Designing a nanobody against a YdhG-like protein

A protein surface that mixes charged side chains with aromatic and aliphatic ones poses a chemical problem. Its charges are well served by water, and a binder that covers them must offer suitable partners in return, while its nonpolar groups call for a close fit. Our site is such a surface, formed by helices and loops of a YdhG-like domain-containing protein from Winkia.

Target sequence: MADISIFKDFIASVSEGEARDSYAGLLEWVATKFPELEPVIKWNKPMFLLDGTFIFGLYAATKHMSVAVEKNIFEQFLPKIEQAGYTHGKKLFRIRYDQETNYDLLEEILRAQIEDKRGLDRFWK

Starting nanobody (VHH): QLQLVESGGGLVQAGGSMRLSCAASRNIFPYSMGWHRQAPGKQRELVAKIKVGVIEYADSVKGRFTISRDNTKNTVYLQMNSLKVEDTAVYYCAAYASSLLGDYWGQGTQVTVSS

The predicted pose of the binder on its target:
């Protein structure tokens, strides 16, 4: 059982109901699916690290959560992100709380981040 | 807040088939979903659970029961084949939010398997 209690205040900041359930559920899914990742708070943001290197961030807004990964991996997956129906910025994409979460895509992205960062010792690539 | 309503239960002969449905009042995609059952005088037990990418069954129903979900209809199904008298129980639908936030439960639907 994954422990996401470190993120409890961030989870509580999201509206009760579907939004809070989606945000907490995705954070727990990452922690459970990838137990090698360490949940941390950096720059007042929920993040998951591999051996001190940045893998995945999930940032709550009022109507959506933003997924943050490294730019090279974001660019690699941009066609699939767009096919999933997600809006995006330069290296973040947005999953609305009323929008289906594409866990298969997230798993692909997370695995690519982990493999790309394996053996590295710097936080950012 | 999330409401779950089971349907499709009833009387069936041993060896028969039945499909249960669980209609949700809103989007189910945030949740792992499951079916539990409680026979008279017994504790409630897990029957089947569908997580993202992973399906789990109780040993007593493997090969006979199939859980599925249709997120576009906000519905979870339990297909029950080769039914046995031992499958007689009230069947409950569950939605698992997270270990931090707790779970949602339906009111149950009776399944009775006659010999």
């Amino acid at each position: 059982m994954a422990d996401i209690s470190i993120f409890k205040d961030f989870i509580a900041s999201v509206s009760e109901g579907e939004a809070r359930d989606s945000y907490a559920g995705l954070l727990e899914w990452v922690a459970t699916k990838f137990p090698e990742l360490e949940p941390v708070i950096k720059w007042n943001k929920p993040m998951f690290l591999l051996d001190g290197t940045f893998i995945f961030g999930l940032y709550a807004a009022t109507k959506h959560m933003s997924v943050a990964v490294e730019k090279n991996i974001f660019e690699q997956f941009l066609p699939k992100i767009e096919q999933a129906g997600y809006t995006h910025g330069k290296k973040l994409f947005r999953i609305r709380y009323d929008q289906e979460t594409n866990y298969d895509l997230l798993e692909e992205i997370l695995r690519a981040q982990i493999e790309d960062k394996r053996g590295l010792d710097r936080f950012w690539k | 807040q999330l409401q779950l309503v089971e349907s499709g239960g009833g009387l069936v002969q041993a060896g028969g088939s039945m499909r249960l449905s669980c209609a949700a009042s809103r989007n189910i995609f945030p949740y792992s979903m499951g079916w539990h059952r409680q026979a008279p005088g017994k504790q409630r037990e897990l029957v089947a659970k569908i997580k993202v990418g992973v399906i789990e069954y109780a040993d007593s129903v493997k090969g006979r029961f199939t859980i599925s979900r249709d997120n576009t209809k906000n519905t979870v199904y339990l297909q029950m084949n080769s039914l046995k008298v031992e499958d007689t129980a009230v069947y409950y639908c569950a939605a698992y939010a997270s270990s931090l936030l707790g779970d949602y439960w339906g009111q149950g639907t009776q399944v009775t398997v006659s010999s």

However plausible they look, all the structures and binding effects here are computed, not measured. Residues are numbered sequentially along each chain, not by an antibody scheme. Each trial modifies the working design, meaning the best so far, and is compared with it.

If the binder carried F29H+K51Y+V52L, would its binding get stronger?

Result: Yes, it is predicted to get stronger. In the binder's CDR1 loop, Phe29 lies against target Asp98, Gln99 and Glu100. His29 gives up Asp98 but adds a hydrogen bond to the Gln99 backbone. In CDR2, Lys51 has no steady partner, whereas Tyr51 meets target Trp29, and Leu52 keeps the valine's contact with target Tyr103. In CDR3, Ser98 gains a hydrogen bond to target Glu28. We cannot yet divide the credit, and all three replacements enter the working design.

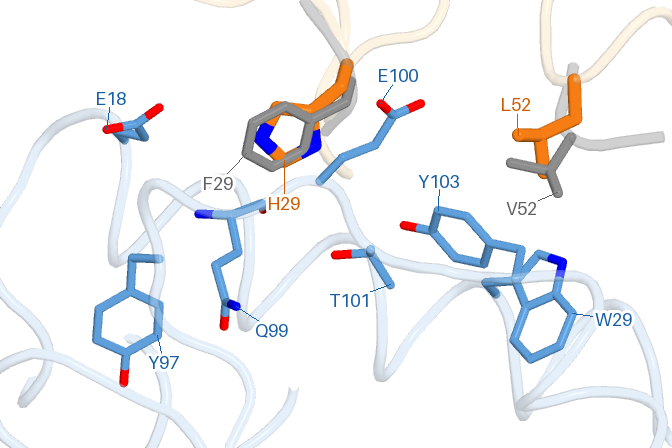
F29H and V52L near target Trp29, Gln99 and Tyr103, with old side chains gray, new ones orange and target residues blue. Here and below, any dashes link polar atoms that lie close in one sampled model; the description keeps to bonds found in a majority of the models.

How would you characterise the impact of H29L+Y51E on the bound state?

Result: The modelled bound state is greatly destabilised. No reliable placement emerges for the binder, so we can only infer why. Leucine cannot supply the histidine's hydrogen bond to target Gln99, and glutamate puts a charge where a ring lay against target Trp29.

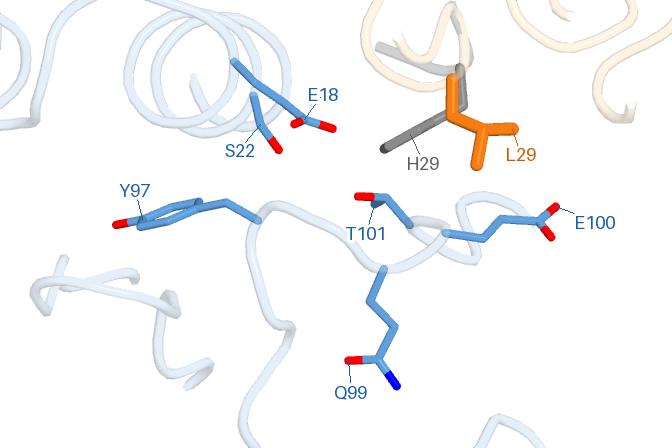
H29L near target Gln99 and Glu100.

Does Y31A+S98L+L100S give better affinity than the working design has?

Result: No, predicted affinity is far poorer. In the working design, Tyr31 hydrogen-bonds to target Asp21, Ser98 does so to target Glu28, and Leu100 rests on target Ile4 and Ser5. The variant removes both hydroxyls and that nonpolar side chain, and its position on the target becomes uncertain. Any of these losses could contribute.

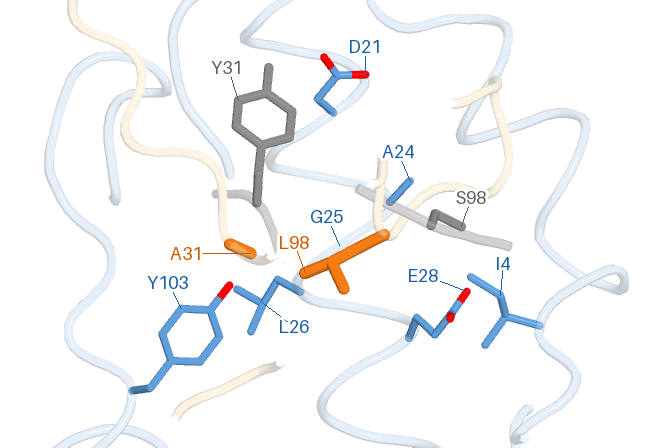
S98L and Y31A, laid onto the earlier design's pose, near target Asp21, Ala24 and Glu28.

Had the binder carried P30I, would it hold the target more firmly?

Result: No, it is expected to hold less firmly. Pro30 in CDR1 touches target Ser22, and isoleucine reaches Glu18 and Asp21 as well. However, binder Ser98 loses its hydrogen bond to target Glu28. That loss, or a greasy group pressed against acids, may outweigh the added packing.

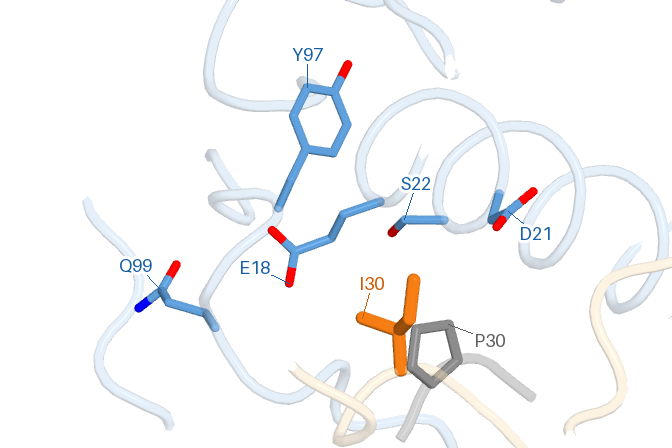
P30I near target Glu18, Asp21 and Ser22.

Would dropping R26N+S99Y from the panel mean missing a better binder?

Result: No, predicted binding declines sharply. Arg26 in CDR1 forms a salt bridge with target Asp21, while Ser99 in CDR3 hydrogen-bonds to target Glu28 through both backbone and side chain. The variant cannot be placed with confidence. Plausibly, asparagine lacks the needed charge, or tyrosine is too large for the serine's space.

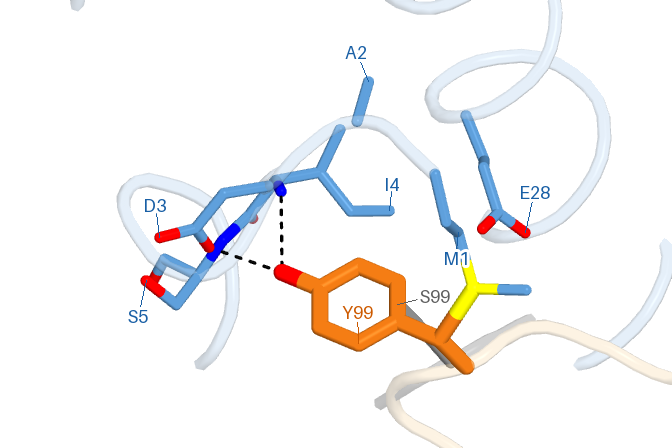
S99Y near target Met1, Ala2 and Glu28.

Does H29F damage binding to the target?

Result: It doesn't; computed binding is stable. The restored phenylalanine trades the hydrogen bond to target Gln99 for renewed contact with Asp98. This suggests that the first trial's gain comes mainly from the CDR2 pair. The working design keeps His29.

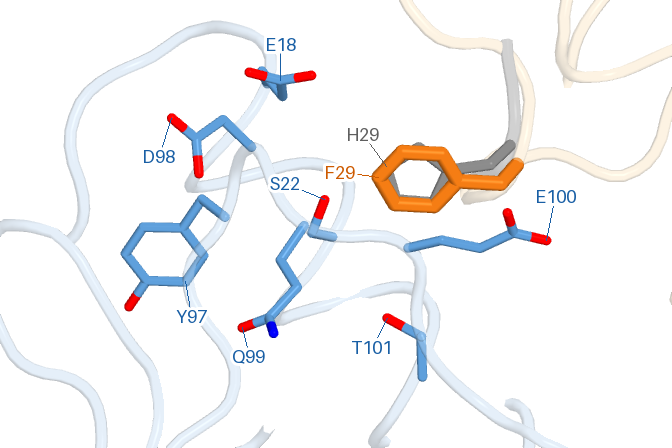
H29F near target Asp98, Gln99 and Glu100.

If the binder carried P30D+A97L, would its binding get stronger?

Result: No, it is predicted to weaken greatly. Binder Pro30 sits against target Ser22, and the small Ala97 of CDR3 against target Asp21. The variant has no dependable bound structure, but a new acid near this acidic patch could be repelled, and leucine could crowd it.

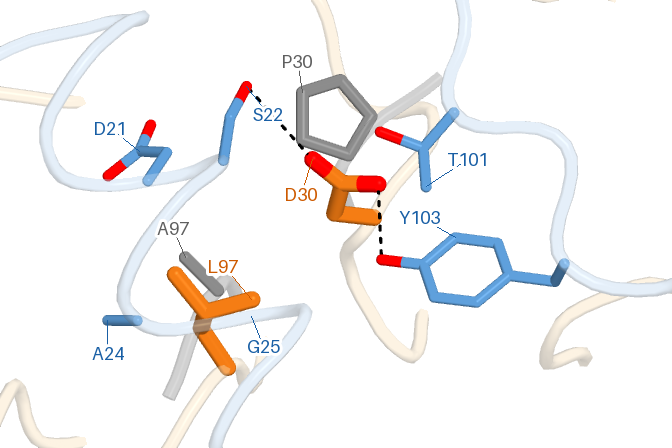
P30D and A97L near target Asp21, Ser22 and Ala24.

What impact does Y31D have on the bound state?

Result: The modelled bound state is severely destabilised. Binder Tyr31 both lies against target Asp21 and hydrogen-bonds to it. Aspartate removes the ring and the donor and would set like charges side by side. The new geometry is uncertain, but this single replacement shows that the position is sensitive.

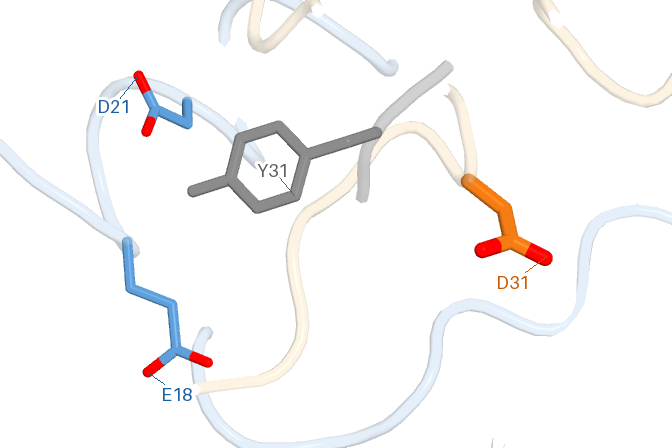
Y31D, laid onto the earlier design's pose, near target Glu18 and Asp21.

Does P30I+D103P give better affinity than the working design has?

Result: Yes, predicted affinity is better. Binder position 30 exchanges target Ser22 for Asp21 and Tyr103. Binder His29 also moves onto that tyrosine, losing its bond to target Gln99, while binder Ser32 and Tyr51 pick up target Met1.

Position 103 in the binder's CDR3 has no steady contact before or after. Yet P30I alone fares worse, so the proline matters in this pairing, perhaps by shaping the loop or removing a negative charge. Both replacements are carried forward.

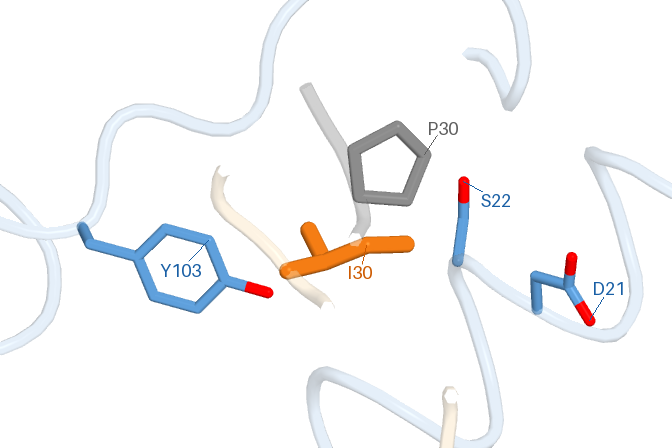
P30I near target Asp21, Ser22 and Tyr103.

Had the binder carried Y104P, would it hold the target more firmly?

Result: No, far less firmly, according to the prediction. Tyr104 in CDR3 leans on target Asp21 and hydrogen-bonds to it. Proline has neither the aromatic ring nor the hydroxyl and may distort the backbone, although the variant's structure is too uncertain to tell.

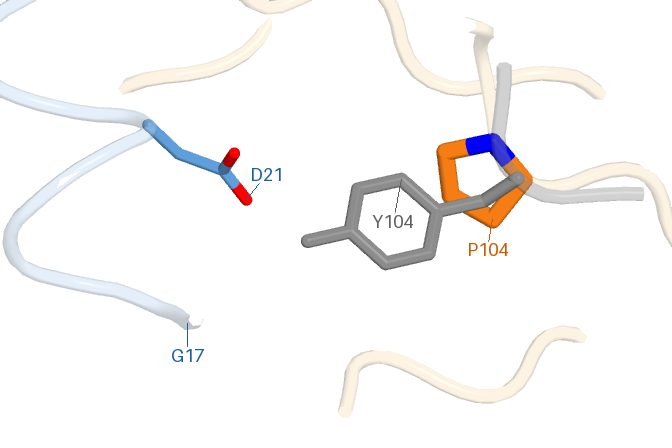
Y104P near target Gly17 and Asp21.

Would we miss a better binder by leaving out I30F+Y31H+L101S?

Result: No, computed binding declines steeply. Binder Phe30 keeps target Tyr103 but loses Asp21, and binder His31 has no lasting contact where tyrosine bonded to that acid. In CDR3, Leu101 lay along target Arg20, whereas serine only grazes Asp21. Binder Arg26 also shifts its salt bridge from target Asp21 to Glu18. The network around Asp21 appears to unravel.

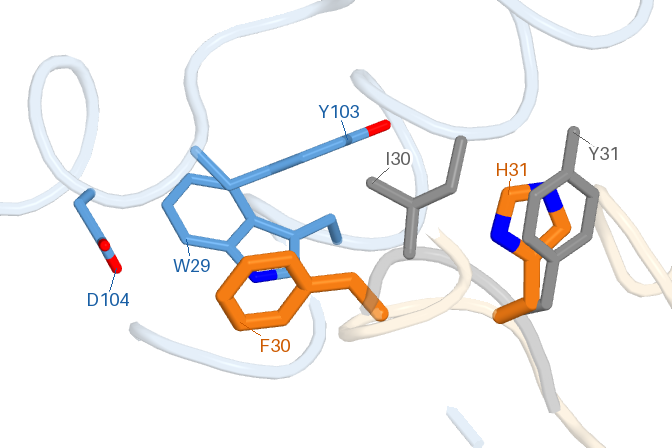
I30F and Y31H, with the old binder laid onto the new pose, near target Trp29 and Tyr103.

Does L100F damage binding to the target?

Result: It doesn't; predicted binding is about the same. Binder Leu100 covers target Ile4, Ser5 and Lys8. Phenylalanine also reaches Ile11, but binder Ser98 loses its packing against target Ala24 and Glu28. The changes may cancel, and Leu100 stays.

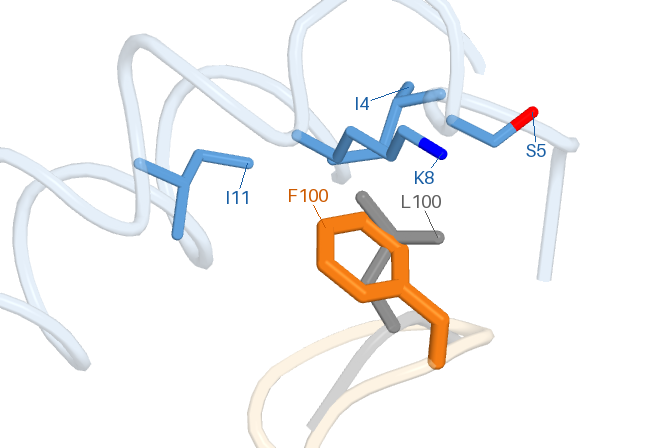
L100F near target Ile4, Ser5, Lys8 and Ile11.

If the binder carried Y96F+S99I, would its binding get stronger?

Result: No, it is expected to become much weaker. Position 96 in CDR3 only brushes target Met1 with either ring. Binder Ser99, however, hydrogen-bonds to target Glu28 and the Ala2 backbone, and isoleucine leaves only glancing contacts. That seems the likelier cause, though the trial does not separate the replacements.

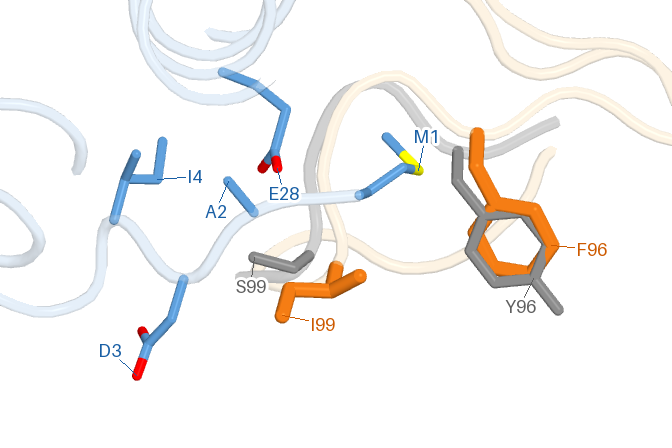
S99I and Y96F near target Met1, Ala2 and Glu28.

How would you characterise the impact of H29Y on the bound state?

Result: The modelled bound state is greatly stabilised. Binder His29 rests against target Tyr103. Tyrosine keeps that contact and extends to target Trp29, adding both packing and a hydrogen bond. A longer aromatic side chain with a polar tip seems well suited to spanning these rings. Binder Ser98 also hydrogen-bonds to target Glu28 again. Tyr29 joins the working design.

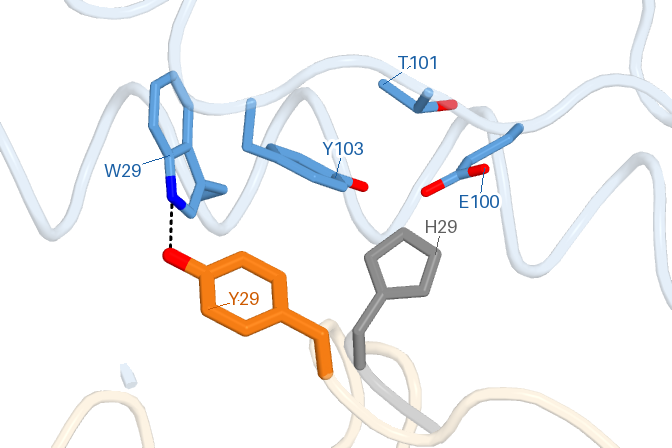
H29Y near target Trp29 and Tyr103.

Does Y29V+L52V+Y96F give better affinity than the working design has?

Result: No, predicted affinity is much poorer. Binder Val29 still touches target Trp29 and Tyr103 but makes no hydrogen bond. Shortening binder Leu52 preserves contact with target Thr32 and Lys33 but loses Trp29. Binder Phe96 settles against target Met1, while binder Ser99 loses its bond to target Ala2. Poorer coverage of the tryptophan may explain much of the decline.

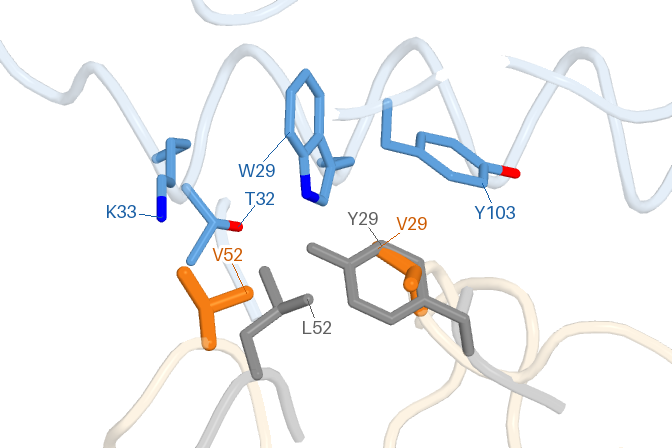
L52V and Y29V near target Trp29, Thr32, Lys33 and Tyr103.

Had the binder carried Y51A, would it hold the target more firmly?

Result: No, its computed hold is far weaker. Binder Tyr51 now spans target Met1, Glu28 and Thr32, and alanine reaches none of them. Binder Ser32 also loses target Met1, and binder Ser99 its bond to target Ala2. The ring probably helps seat the target's N-terminus.

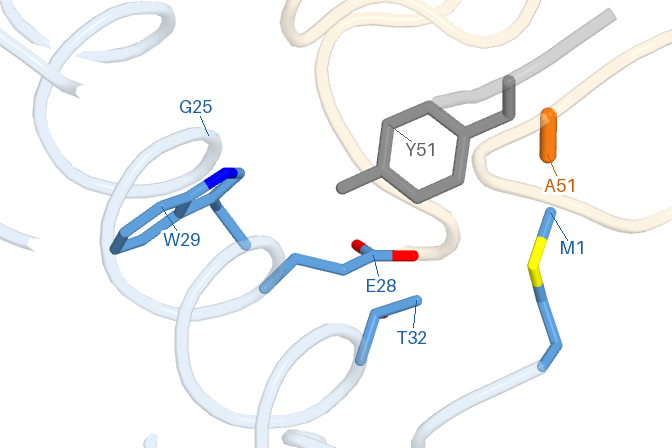
Y51A near target Met1, Glu28 and Thr32.

Would dropping Y51H from the panel mean missing a better binder?

Result: No, predicted binding declines. Histidine retains target Met1 but not Glu28 or Thr32, and binder Ser99 again loses its bond to target Ala2. The penalty is smaller than with alanine, consistent with a smaller ring doing part of tyrosine's job.

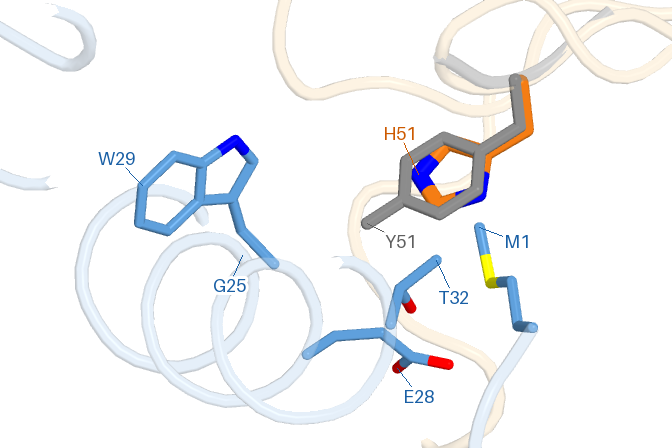
Y51H near target Met1, Glu28 and Thr32.

Does I30W+Y104N damage binding to the target?

Result: It does; modelled binding suffers. Binder Ile30 touches target Gly25 and Tyr103, and tryptophan adds Asp21 and Ser22. Binder Asn104 keeps the hydrogen bond to Asp21 without the tyrosine's packing. Meanwhile, binder Arg26 and Tyr31 lose their bonds to that acid, which may cost more than the larger ring gains.

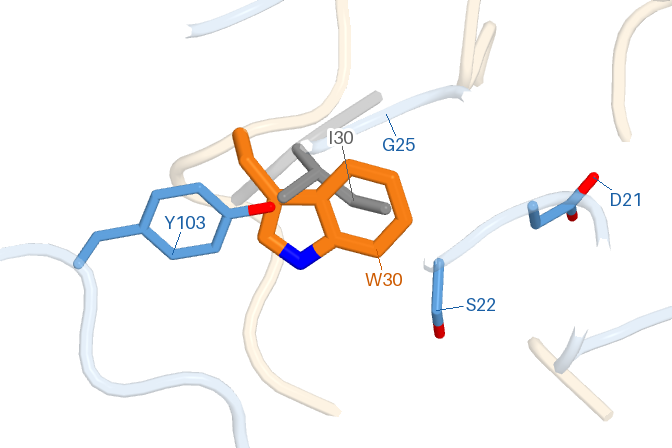
I30W near target Asp21, Ser22, Gly25 and Tyr103.

If the binder carried L52V+S99V, would its binding get stronger?

Result: No, it is predicted to weaken instead. Binder Val52 retains target Lys33 but loses Trp29 and Thr32. Binder Val99 touches target Met1 in place of the serine's hydrogen bonds to Ala2 and Glu28. Either the shorter reach or the lost polar contacts could be responsible.

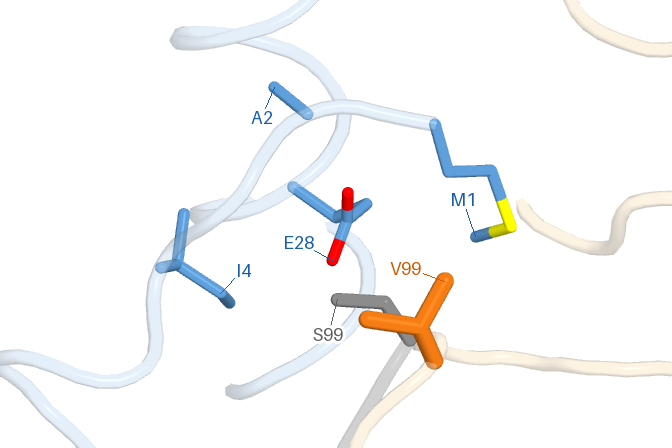
S99V near target Met1, Ala2 and Glu28.

The best design overall carries F29Y+P30I+K51Y+V52L+D103P relative to the start. It is predicted to bind far better than the starting nanobody, and its interface is modelled with confidence.

Final sequence: QLQLVESGGGLVQAGGSMRLSCAASRNIYIYSMGWHRQAPGKQRELVAKIYLGVIEYADSVKGRFTISRDNTKNTVYLQMNSLKVEDTAVYYCAAYASSLLGPYWGQGTQVTVSS

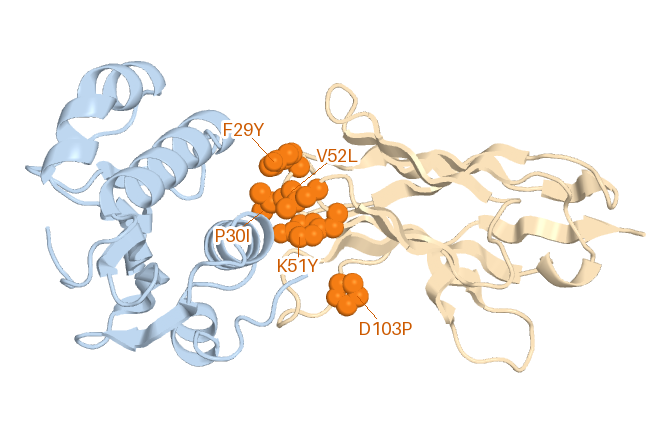
The whole final complex, with the target pale blue, the binder pale orange and the side chains that differ from the start as orange spheres.

What, then, does this target want from a binder? The predictions favor well-placed partners for its acids. Target Asp21 takes a positive charge from binder Arg26 and hydrogen bonds from binder Tyr31 and Tyr104, with a small alanine at 97 alongside. Target Glu28 takes the small hydroxyl side chains of binder Ser98 and Ser99.

Around these polar contacts, the predictions favor side chains with enough reach: tyrosine at binder position 29 for target Trp29 and Tyr103, tyrosine at 51 for target Met1, Glu28 and Thr32, and probably leucine at 52. Isoleucine at binder position 30 is favored only together with proline at 103, while position 100 accepts leucine or phenylalanine.

Designs fare worse in the predictions when they bring new acids to the interface, shrink the contacting tyrosines, or exchange the CDR3 serines for bulky or nonpolar residues, although much of that evidence comes from combined replacements. Extra packing is not favored when it costs the bonds to target Asp21 or Glu28.